The target is a universal stress protein from Cupriavidus. Its binding site combines a strand near the C-terminus with neighbouring helices and loops.

Target sequence: MFKHLLVAVDGSDLSDTAYRKAIALASSIQARLTAIQVVAHYDVMRLQTAMLQETRQRFMQEAYRQAEAYLATIVQEAAAAGVPCEIACPTVDHIFQAIVDEAEARKCDLIVMASHGRRGMQALVIGSETQKVLTHTKIPVLVYR

Starting minibinder, 63 residues: SEEQEPKEIEEAIRIAKEKARNLLETKLKLGDDGDYSYYMEKETSGGRKVLIKIVITPEYFNQ

All structures and binding effects here are predicted by computation, not measured. Each variant makes substitutions in the template, meaning the best binder so far.

## Variant 1

Binder E5 and E41 form salt bridges with target K21 and R145 respectively, and binder V55 rests against target K138. Which direction does binding move with E5A, E41D and V55L?

Prediction: Sharply downward. No reliable bound arrangement emerges. Removing one charge and shortening another acidic side chain may disrupt both salt bridges, but no single substitution can be blamed.

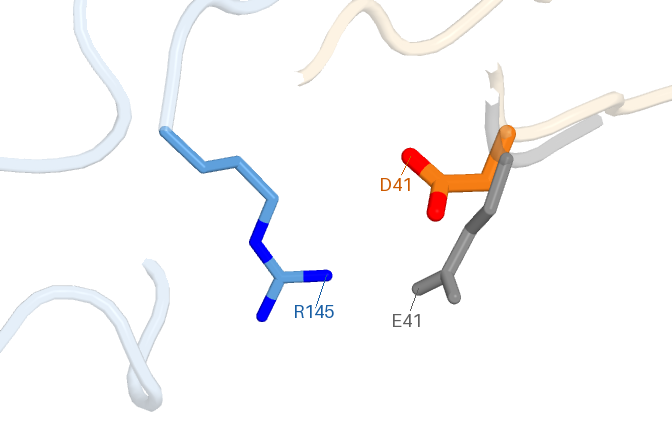
E41D overlaid on the template's pose near target R145, with the old side chain gray, the new one orange and target residues blue. These views use one predicted model apiece and draw its polar contacts as dashes; the discussion ignores those that don't recur across predictions.

## Variant 2

Binder Y39, on the first strand, only grazes target L134. Judge the Y39V variant: does binding drop?

Prediction: Yes, steeply. The binder cannot be placed with confidence. So slight a contact does not explain this; the tyrosine may support the binder's own fold.

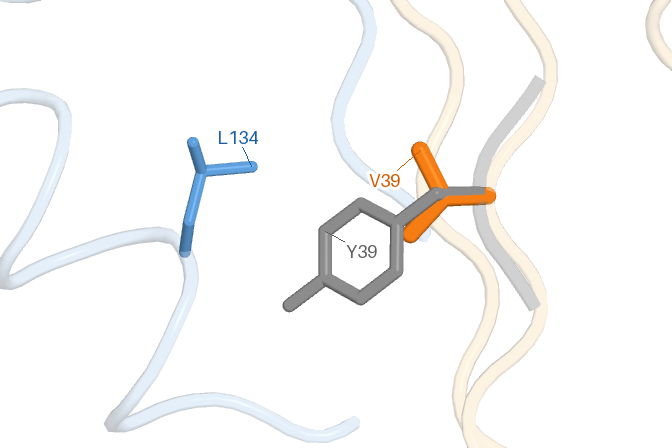
Y39V beside target L134.

## Variant 3

Binder I54, on the second strand, lies against target P140. Is binding impaired by I54F?

Prediction: No, it is roughly preserved. Phenylalanine also meets target P140, suggesting that either hydrophobic side chain serves. The template keeps isoleucine.

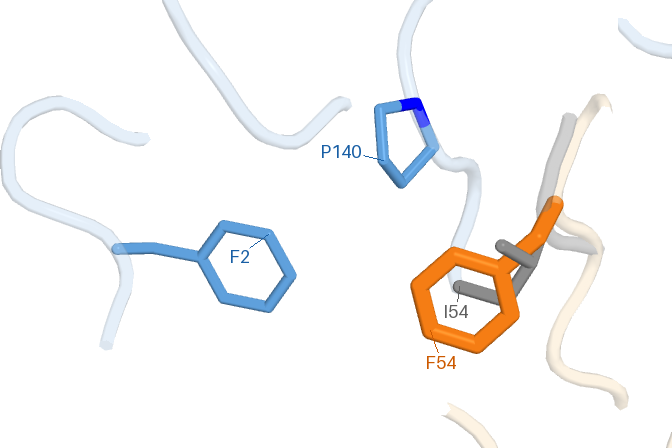
I54F with target F2 and P140.

## Variant 4

Binder E5, on the first helix, lies along target K21 and pairs with its charge. Is E5L affinity-enhancing, affinity-reducing or affinity-neutral?

Prediction: Strongly affinity-reducing. No convincing complex forms. Leucine offers bulk without charge, so the salt bridge probably matters.

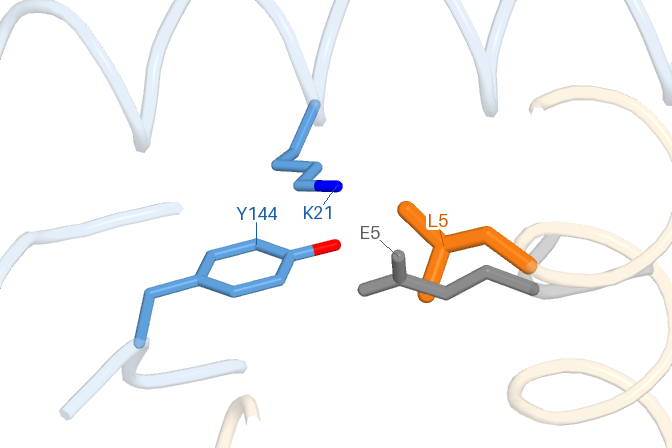
E5L overlaid on the template's pose, with target K21 and Y144.

## Variant 5

Binder I52, on the second strand, brushes target V141 and L142. Which way does binding move with I52W?

Prediction: Far downward. The binder's placement becomes uncertain, perhaps because tryptophan is too large to fit beside the paired strands.

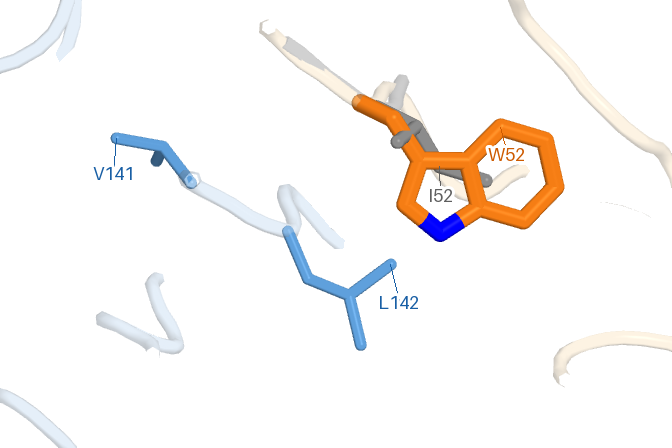
I52W with target V141 and L142.

## Variant 6

Binder I13, on the first helix, contacts target F2. Judge I13L: does binding drop?

Prediction: No, it climbs substantially. Leucine retains target F2 and reaches target L110, while binder I52 and Y60 settle against target L142 and P140. Some contacts lapse, including binder D35's salt bridge to target K138. Leucine's different branching probably fits this hydrophobic patch better. This variant becomes the template.

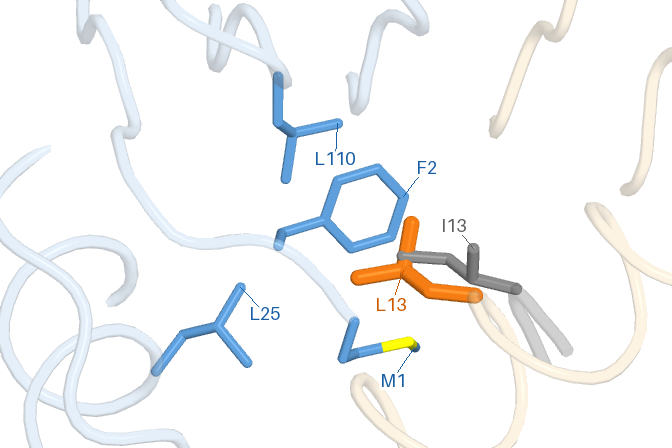
I13L among target M1, F2, L25 and L110.

## Variant 7

Binder R48, on the second strand, leans on target Y144. Is binding impaired by R48E?

Prediction: No, it is essentially preserved. Glutamate keeps that contact and adds a salt bridge to target K21, possibly of little value because binder E5 already supplies one. The template is unchanged.

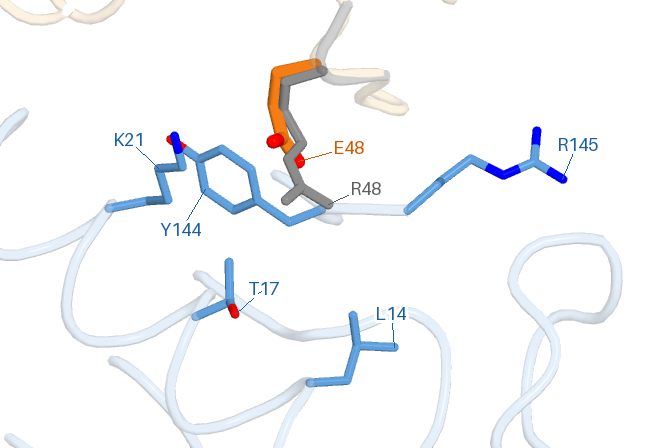
R48E with target K21, Y144 and nearby residues.

## Variant 8

Binder E5 pairs with target K21, binder E10 touches target I29, and binder V55 meets target K138. Together, are E5D, E10A and V55P affinity-enhancing, affinity-reducing or affinity-neutral?

Prediction: Affinity-enhancing. Aspartate keeps the salt bridge, alanine only skims the target, and proline spreads across target K138, I139 and P140. The ring may suit this loop, though its contribution is not isolated. All three substitutions enter the template.

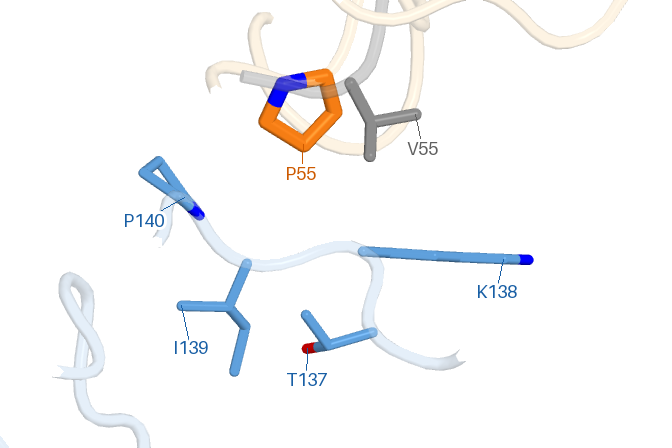
V55P beside target T137, K138, I139 and P140.

## Variant 9

Binder P6, on the first helix, sits against target A24. Which direction does binding move with P6L?

Prediction: Nowhere much; it stays about flat. Leucine adds target L25 as binder I9 loses it, and binder E2 replaces D5 in pairing with target K21. These exchanges may cancel out. The template keeps proline.

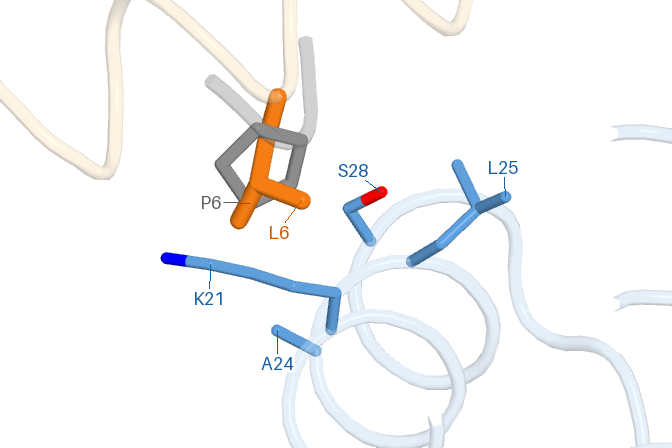
P6L with target K21, A24, L25 and S28.

## Variant 10

Binder D5, I52 and Y60 engage target K21, L142 and P140 respectively. Judge D5Y, I52K and Y60A together: does binding drop?

Prediction: Yes, severely. The binder sits differently, and none of the new residues holds a stable target contact. The lost salt bridge, a charge facing hydrophobic surface and the missing ring at position 60 could each contribute.

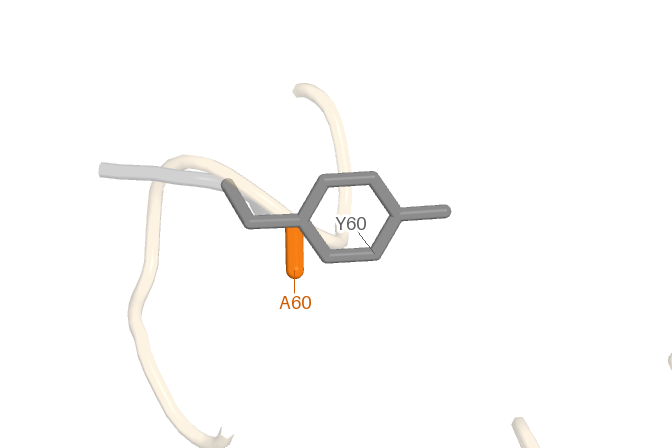
Y60A, with the template binder overlaid on the new pose.

## Variant 11

Binder K7, on the first helix, just reaches target S28. Is binding impaired by K7R?

Prediction: No, it is largely preserved. Arginine finds no lasting partner, and binder R14 loses target M1. Both positions seem peripheral, and the template stands.

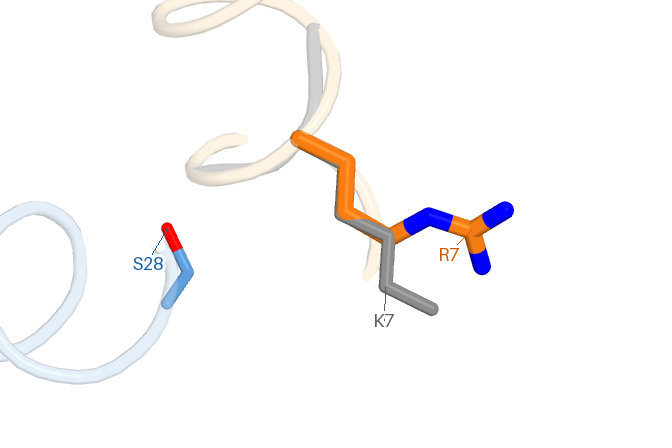
K7R near target S28.

## Variant 12

Binder K49, L51 and K53 pair backbone to backbone with target R145, V143 and V141. Binder K53 also lies against target L134 and V141 and hydrogen-bonds to the backbone of target L134 and T137. Do K49E, L51M and K53V together enhance affinity, reduce it or leave it alone?

Prediction: They greatly reduce it. Strand pairing survives and methionine contacts target V143, but valine cannot make lysine's side-chain hydrogen bonds, and binder D5 loses its salt bridge. Those losses may matter, as may the charge reversal at position 49.

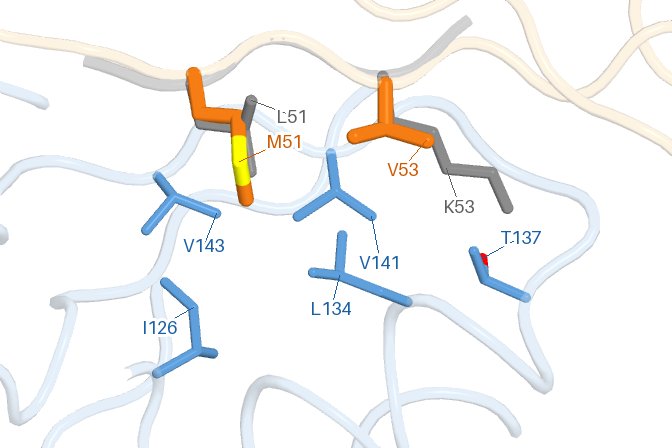
K53V and L51M with target I126, L134, T137, V141 and V143.

## Variant 13

Binder R14 touches target M1, binder Y39 grazes target L134, and binder L51 shares backbone hydrogen bonding with target V143. Where does binding move with R14F, Y39L and L51W?

Prediction: It stays about level. Tryptophan keeps the backbone pairing and contacts target I126, V143 and R145, while the other two new residues disengage. Binder K53 loses its bond to target T137, so gains may offset losses. None is carried forward.

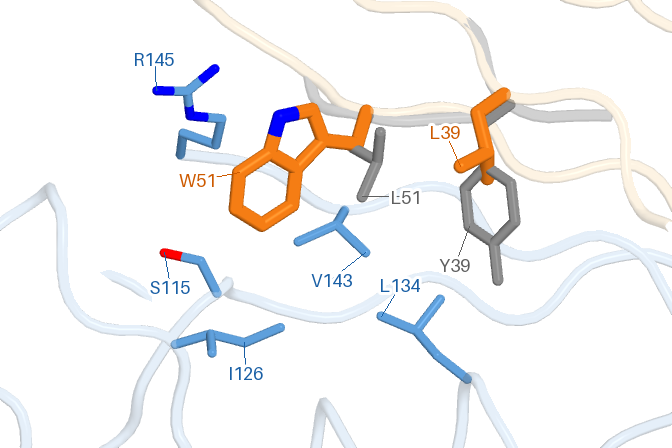
L51W and Y39L with target I126, L134, V143 and R145.

## Variant 14

Binder K7 makes only glancing contact with target S28. Judge K7H: does binding drop?

Prediction: No, it holds about steady. Histidine is just as lightly engaged with target S28, consistent with a tolerant edge position. The template keeps lysine.

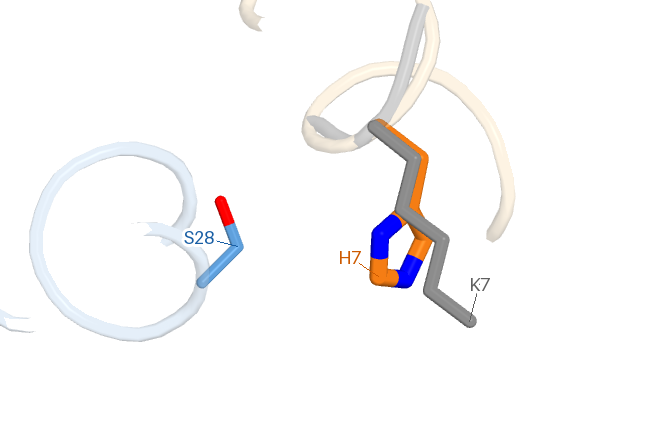
K7H near target S28.

## Variant 15

Binder P6 contacts target A24, binder A10 skims target M1, L25 and I29, and binder loop residue T57 has no consistent target partner. Is binding impaired by P6E, A10K and T57S?

Prediction: Yes, impaired. Glutamate takes target K21 from binder D5, lysine meets target I29, and serine stays unengaged. Binder I9 loses target L25. New charges may suit this largely hydrophobic helix face poorly, though the effects cannot be separated.

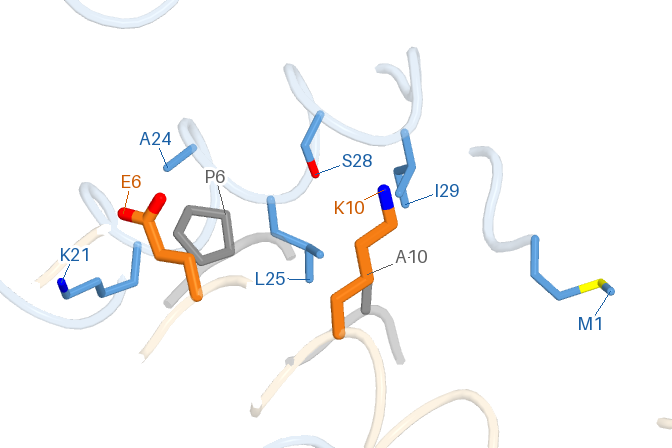
A10K and P6E with target K21, A24, L25 and I29.

## Variant 16

On the binder's first helix, A10 brushes target M1, L25 and I29, R14 contacts target M1, and K17 has no regular target contact. How should A10F, R14W and K17Y together be categorised: affinity-enhancing, affinity-reducing or affinity-neutral?

Prediction: Roughly affinity-neutral. Phenylalanine meets target F2 and I29, the other two rings meet target M1, and binder E2 pairs with target K21. The added contacts do not explain the flat result, and the template is retained.

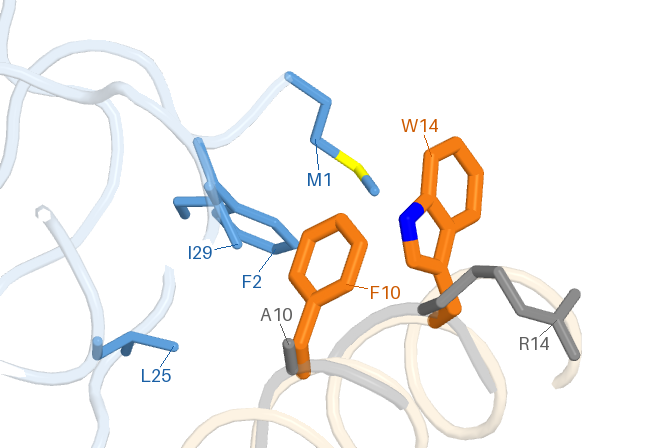
A10F and R14W with target M1, F2, L25 and I29.

## The resulting design

Variant 8 has the best predicted binding, far ahead of the start. It carries E5D, E10A, I13L and V55P.

Final sequence: SEEQDPKEIAEALRIAKEKARNLLETKLKLGDDGDYSYYMEKETSGGRKVLIKIPITPEYFNQ

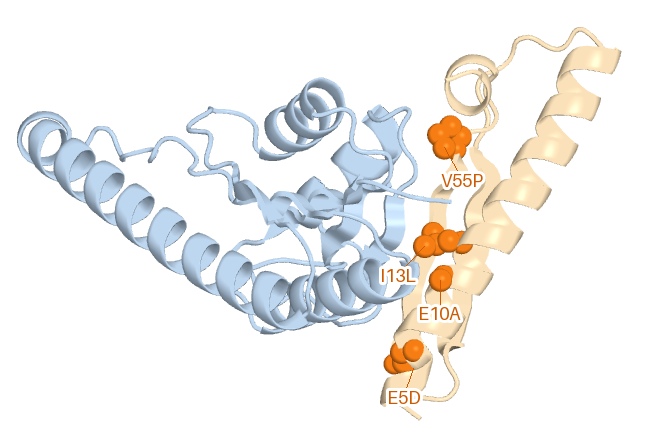
The final complex, with the target pale blue, the binder pale orange and side chains that differ from the start as orange spheres.

## What this target wants

The predictions favor a binder strand whose positions 49, 51 and 53 pair with the target's backbone. Hydrophobic binder residues V50, I52 and I54 cover target Y144, L142 and P140, with help from binder Y60. Lysine at 53 adds side-chain hydrogen bonds and proline at 55 fits the target loop, although both are tested only in combination.

On the binder's first helix, they favor leucine at 13 against target F2, L25 and L110, hydrophobic I9 alongside, and an acidic residue at 5 facing target K21. Binder E41 supplies another salt bridge, to target R145.

They argue against a nonpolar residue at binder position 5, tryptophan at 52 and valine at 39, and less certainly against lysine at 52 or valine at 53. Extra aromatic bulk near the target's N-terminus brings no clear predicted gain.